The target was a GrpB family protein from the Alteromonadaceae, possibly a single domain of it. Its binding site combined a strand and a neighbouring helix, which offered nonpolar and aromatic side chains, with a rim rich in arginine and lysine. The binder was a 64-residue miniprotein with two helices joined by a loop.

Target sequence: MKHRERDKIEIVPYKKAWHEQFEIAKRCLLSTLSDICVCIDHIGSTSIPDMPAKDRIDIQIGVREISPAICNTINQRISKLNLPNAYMSQDHLPPNESCRADWRKIYLQGVTEQWSFKANIHIRKIDAKNFKYALLFRDYLSIDDDTAKAYAIFKQTLATQIPDDRDLYSQLKDPVCDLIMISARRWHEQTK

Starting binder: SMTPEEKIEEIEDLIAFYEKGAEALKEMHENDGDTDDAHLIRDQDNPKIVLLDLIEEVLAVPEA

Predicted complex (target, then binder):
Amino acid sequence: MKHRERDKIEIVPYKKAWHEQFEIAKRCLLSTLSDICVCIDHIGSTSIPDMPAKDRIDIQIGVREISPAICNTINQRISKLNLPNAYMSQDHLPPNESCRADWRKIYLQGVTEQWSFKANIHIRKIDAKNFKYALLFRDYLSIDDDTAKAYAIFKQTLATQIPDDRDLYSQLKDPVCDLIMISARRWHEQTK
Amino acid sequence: SMTPEEKIEEIEDLIAFYEKGAEALKEMHENDGDTDDAHLIRDQDNPKIVLLDLIEEVLAVPEA
Repeated sequence: MKHRERDKIEIVPYKKAWHEQFEIAKRCLLSTLSDICVCIDHIGSTSIPDMPAKDRIDIQIGVREISPAICNTINQRISKLNLPNAYMSQDHLPPNESCRADWRKIYLQGVTEQWSFKANIHIRKIDAKNFKYALLFRDYLSIDDDTAKAYAIFKQTLATQIPDDRDLYSQLKDPVCDLIMISARRWHEQTK
Repeated sequence: SMTPEEKIEEIEDLIAFYEKGAEALKEMHENDGDTDDAHLIRDQDNPKIVLLDLIEEVLAVPEA
């Protein structure tokens, strides 16, 4: 029973196609989840202009509740799109966060014959901390060029140094994202 | 509030739900082998952490 060898981590230059990929996925997801979805957003590095990233978009779906019952309903619906089953998962807790329930999500791989690209689909409760985190991270990096450039170099450096260890790659990025979010929250307070 | 019997039934439902999630995670690793920027920690432990938290929440409901 040998595990399949994982592809190496590769950071590619920004692709304008990522926005088009998101719009295709959004239309398909709404076709079956429209009564559950409050909103669908393009998130993560592929949603940030000029940001190099792994060639895989991140999608956030906002819902009113995260529970096993909702996950089961979602699984019944997305089977019509030949999407893999979703499961309940746990987002990383930033420093000073202790309530894991505020950081729950439903996750699935966005791999289907309905489109020609790969996606990660994160389903989060609207207005929960993890839901807001993803949006603020995107919005801040979209307007702070110095921080966006530093983050791009950091990701490219990690991918070069540990191309075979996806768990360590993600583990090292979490505290850097949390560090960026200190400035993002200050920016948010000043602009709101 | 919940009776002890209601708590047992709920926990059994949570375990069955977890088993479906663990199978989905296994398929993800076998088919794609890739996780992205928005993923958290080690995948194998993540659904188990959620299961244990949900069970703890059921047990914390006052008994009828």

All structures, and all verdicts on whether binding rose, fell or held, came from computation rather than experiment. Each round made replacements in the parent, the best binder up to that point.

## Round 1: H39->F + V50->T

In the binder's second helix, H39 grazed target S170 and D174, while V50 packed against target M88 and S89. The pair brought a large predicted loss. The binder shifted, with F39 settling against target I43, Y133, A134 and F137, T50 barely reaching the strand, and P47 leaving target Y87. Threonine's hydroxyl may have suited the M88 patch poorly, or phenylalanine may have favored a poorer pose.

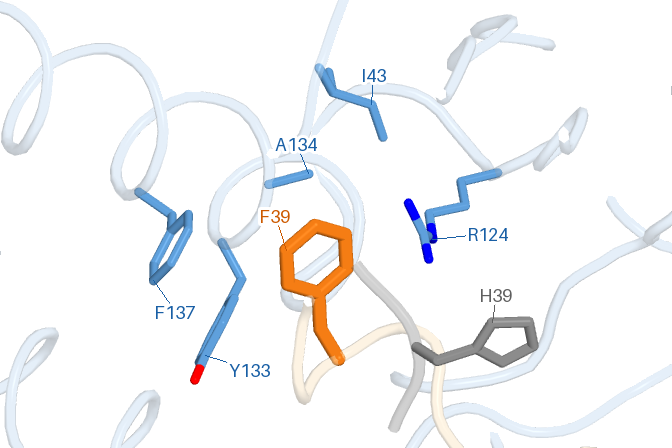
H39->F near target I43, Y133, A134 and F137, with the old binder overlaid on the new pose, the old side chain gray, the new one orange and target residues blue. Dashes in these pictures mark polar contacts in a single prediction; only those that persist from model to model count as bonds in the text.

## Round 2: L14->E + D37->V

L14, in the first helix, lightly touched target P68, and D37, in the second, lightly touched target K173. Predicted binding fell sharply, and no reliable pose emerged. Such marginal contacts did not explain the result, although either replacement could have disturbed the binder's own fold.

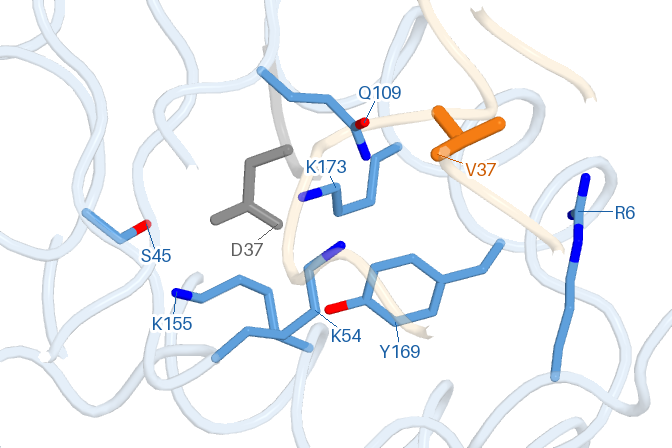
D37->V overlaid on the parent's pose, near target K54, Y169 and K173.

## Round 3: M28->N + H39->L

M28, in the first helix, lay against target Y107 and Q109, while H39 had only its glancing contacts. The outcome was a predicted gain, and this variant became the parent. In an adjusted pose, N28 packed against target P84, Y87 and Q109 and hydrogen-bonded to the backbone of N85 and Q109. Binder E27 also reached target P84, whereas L39 had no stable partner. Asparagine's amide, able to bond to exposed backbone where methionine could not, was the likelier contributor.

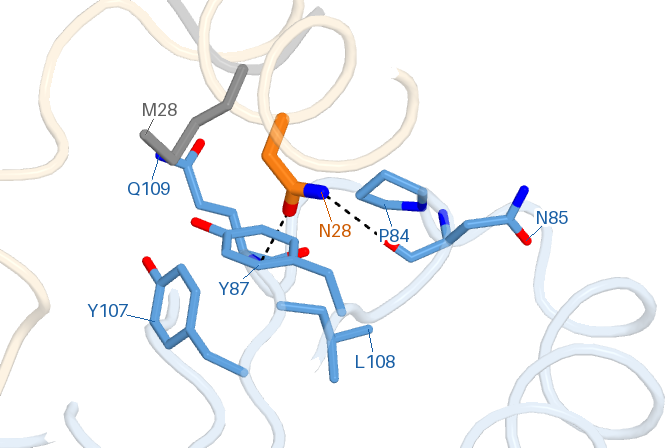
M28->N among target P84, N85, Y87, Y107 and Q109.

## Round 4: E27->V + L39->W

E27 rested on target P84, and L39 made no lasting contact. Predicted binding was essentially unchanged, so the parent stayed. Neither new side chain engaged the target, suggesting that the glutamate's contact mattered little.

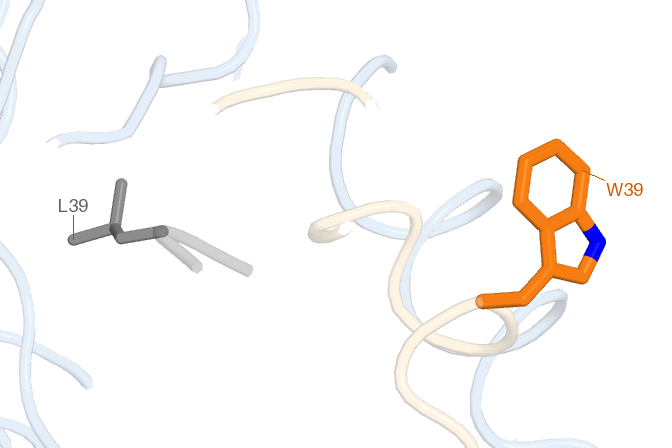
L39->W, with the old binder overlaid on the new pose and no target residue close enough to draw.

## Round 5: F17->L + N31->D

In the first helix, F17 covered target P68, C71, N72 and M88, while N31 brushed target P84 and V111. There was no clear predicted gain or loss, and the parent was retained. L17 kept P68 and C71, and D31 only skimmed target D7. As the binder moved, N28 lost its bond to target N85, but L14 packed on target P68 and D36 paired with target K155, perhaps in compensation.

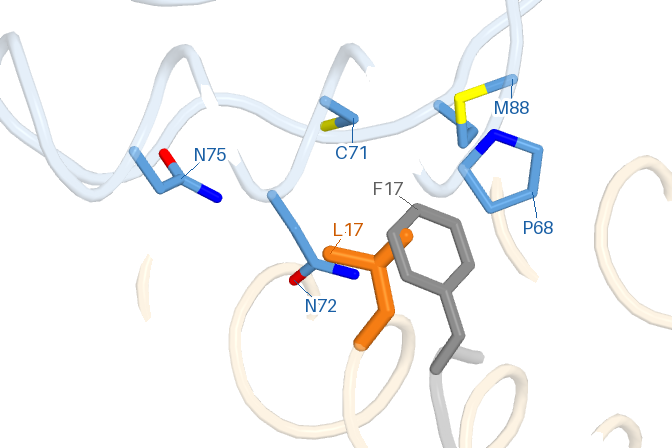
F17->L beside target P68, C71, N72 and M88.

## Round 6: V50->T + E57->K

V50 sat on target M88 and S89, and E57, further along the second helix, formed a salt bridge with target R104. A large predicted loss followed, with no dependable pose. Lysine would have faced a like charge at R104, and threonine had now appeared in two large losses, so either could have been responsible.

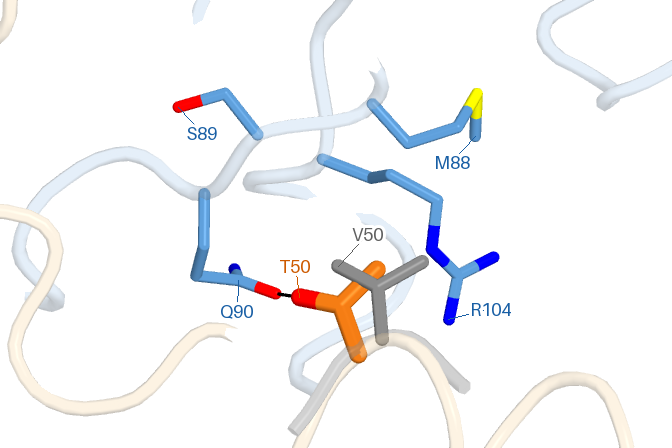
V50->T near target M88, S89, Q90 and R104.

## Round 7: N28->L + R42->Y

N28 bonded to the backbone of target N85 and Q109, while R42, in the second helix, barely reached target S170. This pair produced a predicted loss. L28 still packed on P84 and Q109 but could not hydrogen-bond through its side chain, and Y42 found no steady partner. Binder A24 also slipped off target N85 and Y87. Together with round 3, this suggested that polar bonding at position 28 helped seat the first helix.

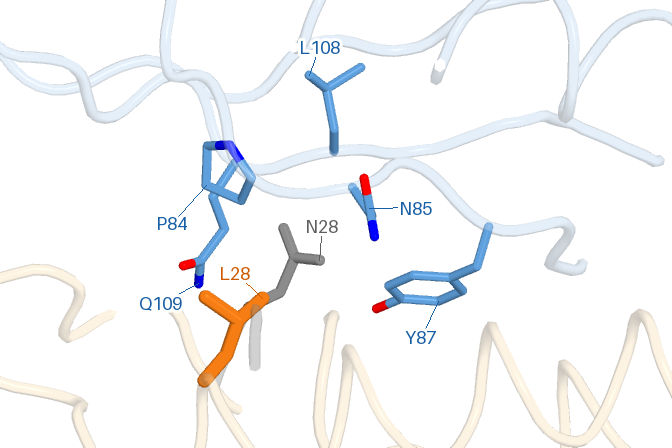
N28->L among target P84, N85, Y87 and Q109.

## Round 8: A24->D + L40->I

A24, in the first helix, fitted against target N85 and Y87, while L40, in the second, had no regular partner. The predicted loss was large. D24 hydrogen-bonded to N85 but lost Y87, and I40 met target H122. In the shifted pose, binder N28 lost both Y87 and its bond to N85. A charged group in alanine's close-fitting place probably unsettled this cluster.

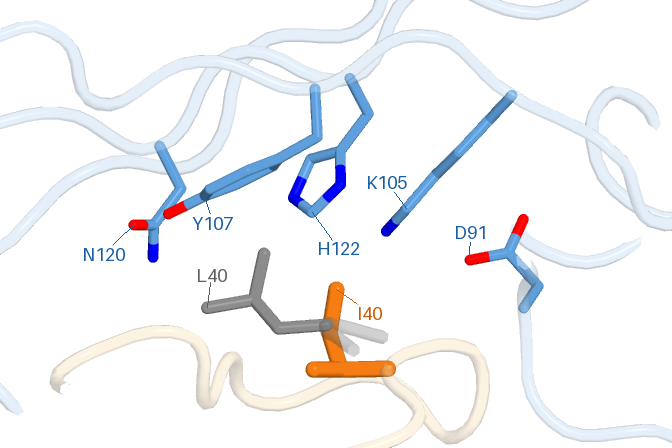
L40->I near target Y107, N120 and H122.

## Round 9: E27->T + E30->A

E27 packed on target P84, and E30, also in the first helix, just touched target K2. Predicted binding held level, leaving the parent in place. The pose moved, T27 only grazed P84, and A30 had no steady contact. Both glutamates appeared dispensable.

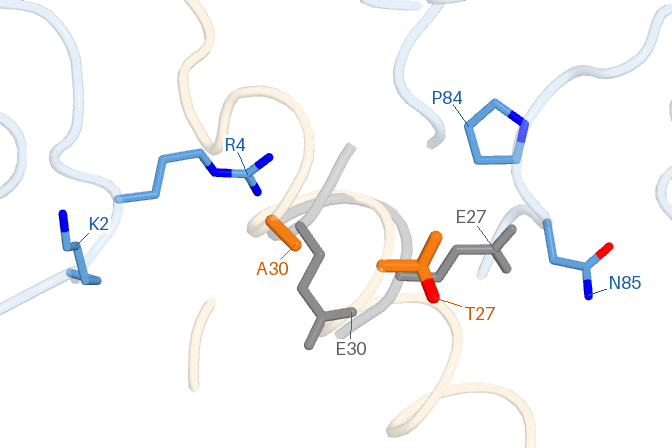
E27->T + E30->A near target K2, R4, P84 and N85.

## Round 10: N31->A + D34->Y

N31 skirted target P84 and V111, while D34, in the loop, formed salt bridges with target R56 and R166. The variant was predicted to bind about as well as the parent and was not adopted. Y34 gave up the bridges and barely met target R4. However, A31 packed on P84 and V111, and binder E27 hydrogen-bonded to target N85 in the altered pose. Either these contacts compensated or the bridges had contributed little.

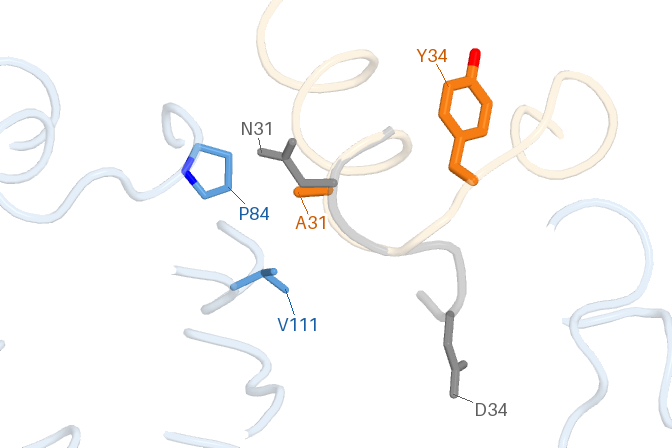
N31->A + D34->Y near target P84 and V111, with the old binder overlaid on the new pose.

## Round 11: L39->W + L40->E

Neither leucine had a persistent contact with the target. Replacing them made no appreciable predicted difference, and the parent stood. The binder shifted and W39 reached target Y133, while E40 remained unengaged. Aromatic packing in that direction seemed to offer little.

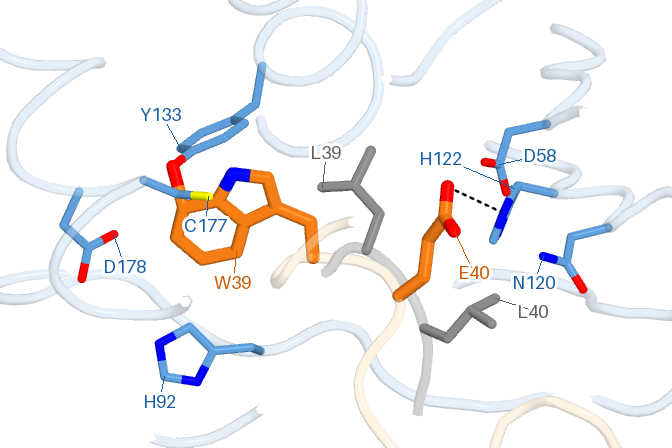
L39->W + L40->E near target N120, H122 and Y133.

## Round 12: D37->G + L39->M

D37 lightly touched target N120, and L39 had no fixed partner. The prediction was again neutral, and the parent continued. Despite a change of pose, G37 merely brushed target R6 and M39 stayed free. The charge at position 37 was apparently not essential.

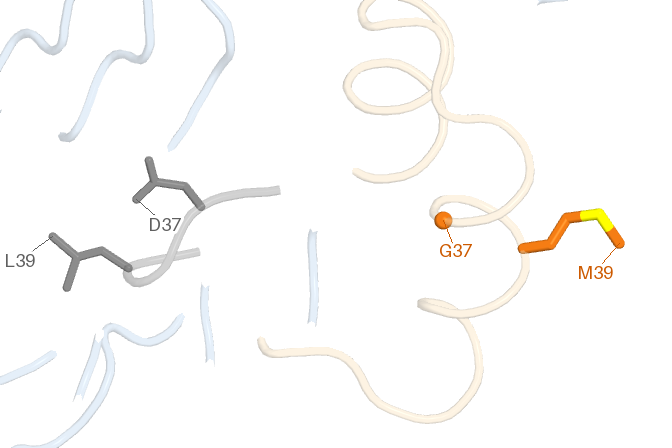
D37->G + L39->M, with the old binder overlaid on the new pose and no target residue near enough to show.

## Round 13: F17->E + L25->N

F17 lay across target P68, C71, N72 and M88, and L25, in the same helix, leaned on target Y87. Predicted binding declined. E17 kept only N72, while N25 still packed on Y87 and added a hydrogen bond to it. The binder shifted, drawing E27 and N28 off target P84. Since leucine had been tolerated at position 17, a charge on this largely nonpolar patch was a plausible cause.

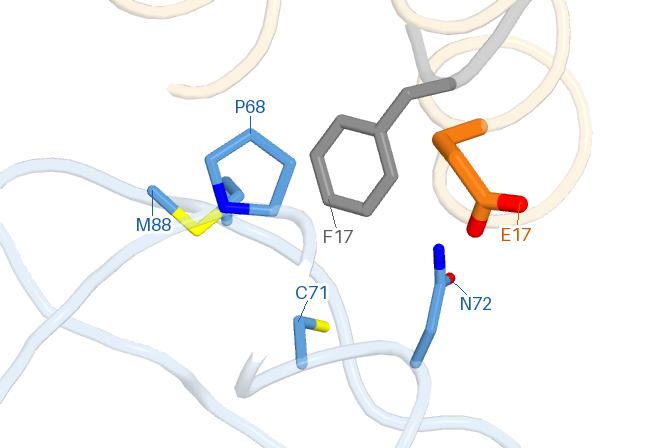
F17->E beside target P68, C71, N72 and M88.

## Round 14: E30->D + D36->E

E30 grazed target K2, while D36, in the loop, packed on target R166 and hydrogen-bonded to target S170. Predicted binding was preserved, with no change of parent. D30 had no stable contact and E36 barely reached S170, but binder I41 came to rest on target D167 as the pose moved. The exact length of these acidic side chains seemed unimportant.

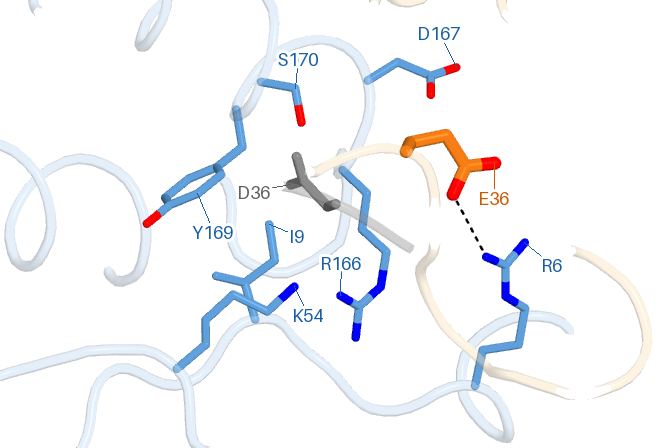
D36->E near target R166, D167, Y169 and S170.

## Round 15: D36->E + D37->L

D36 engaged target R166 and S170, and D37 was at the edge of target N120. The result was a large predicted loss, without a trustworthy pose. Because E36 had been tolerated in round 14, suspicion fell on L37. Aspartate often stabilizes the start of a helix, and a bulky nonpolar residue may have distorted this junction, which had accepted flexible glycine.

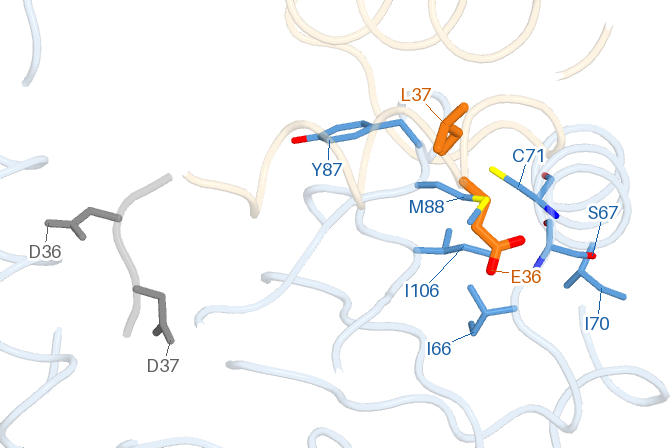
D36->E + D37->L overlaid on the parent's pose, with target I66, C71, Y87 and M88 drawn.

## Round 16: D37->T + D53->Q

D37 had only its faint contact with target N120, whereas D53, in the second helix, formed a salt bridge with target R100. Predicted binding dropped steeply, and the binder could not be placed with confidence. Glutamine removed the charge that complemented R100, but threonine was also another branched residue at position 37, so the cause remained unresolved.

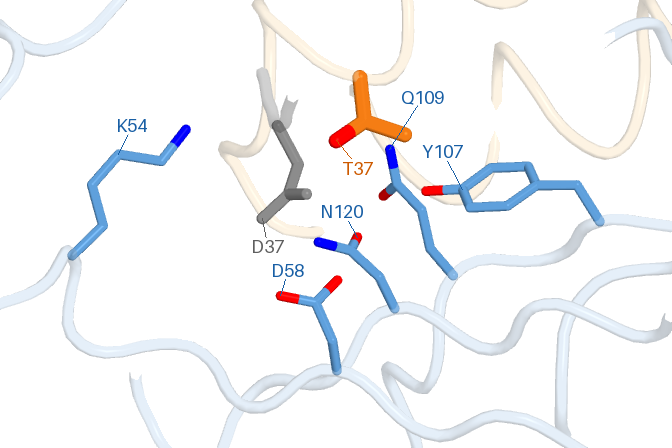
D37->T overlaid on the parent's pose, near target K54, D58 and N120.

## Round 17: E27->A + D34->N

E27 lay on target P84, and D34 was paired with target R56 and R166. Together the replacements gave a predicted gain, and the variant became the parent. A27 had no steady contact, and N34 only brushed target D7 and R166. In the new pose, binder T35 hydrogen-bonded to D7 through both side chain and backbone, and V50 added target Q90 to its contacts. Removing the charge at position 34 may have eased the loop's approach to acidic D7, though neutral tyrosine had brought no gain and neither replacement was tested alone.

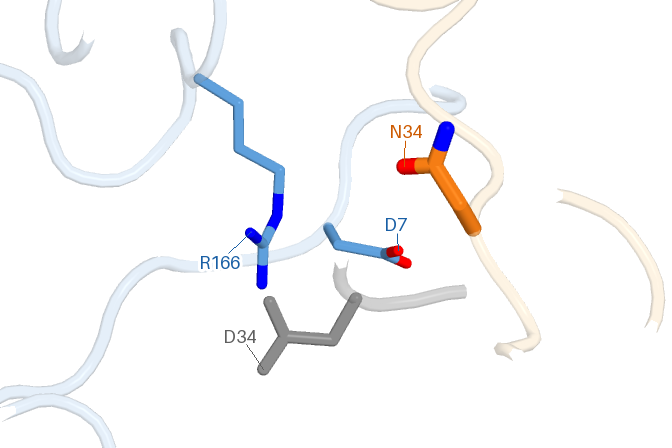
D34->N near target D7 and R166, with the old binder overlaid on the new pose.

## Round 18: A38->G + D45->R

In the second helix, A38 barely met target D167, and D45 had no regular contact. A large predicted loss resulted. Neither new residue engaged the target, yet the binder shifted, N28 lost its bonds to the backbone of target N85 and Q109, and D32 no longer packed on Q109. The effect was probably indirect, perhaps through glycine loosening the helix or arginine approaching a basic surface.

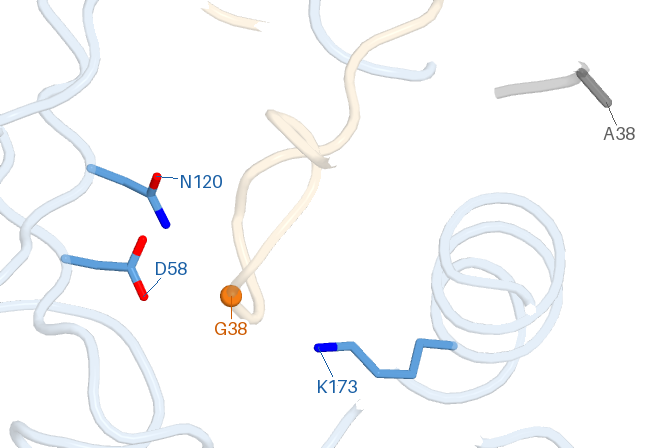
A38->G near target D58, N120 and K173, with the old binder overlaid on the new pose.

## What the target favored

The best design came from round 17 and carried E27->A + M28->N + D34->N + H39->L. It showed a large predicted gain over the start, with a confidently modelled interface.

Final binder: SMTPEEKIEEIEDLIAFYEKGAEALKANHENDGNTDDALLIRDQDNPKIVLLDLIEEVLAVPEA

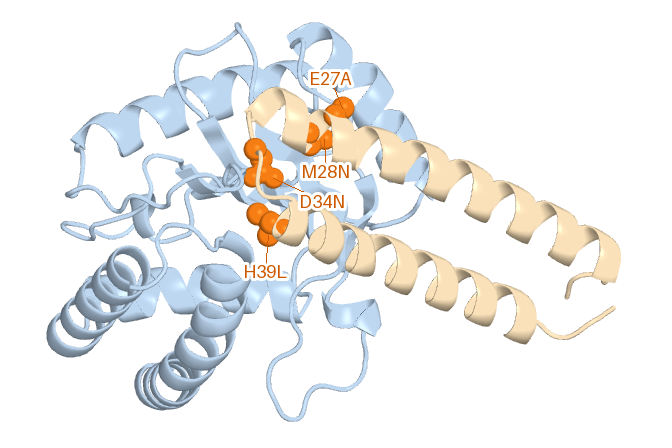
The final complex, with the target pale blue, the binder pale orange and side chains that differ from the start as orange spheres.

The predictions favored a nonpolar core: phenylalanine or leucine at binder position 17 against target P68 and C71, small A24 along with L25 and P47 against target Y87, and V50 against target M88 and S89. Beside it, they favored asparagine at position 28, bonded to the target's backbone.

Polar contacts surrounded this core in the final model. Binder D32 paired with target R56 and K118, D53 with R100, E57 with R104, and R42 with D167, while binder T35 bonded to target D7 and N46 to the backbone of target Q90. Binder positions 27, 30, 31 and 34 were more forgiving, as was 39, although L39 finally packed on target R166 and D167.

Because replacements came in pairs, the cautions were inferences. The predictions argued against charge at positions 17 and 24, leucine at 28, branched side chains at 37, threonine at 50, and loss of the acids at 53 and 57. They also disfavored G38 combined with R45, showing that residues with hardly any target contact could still matter.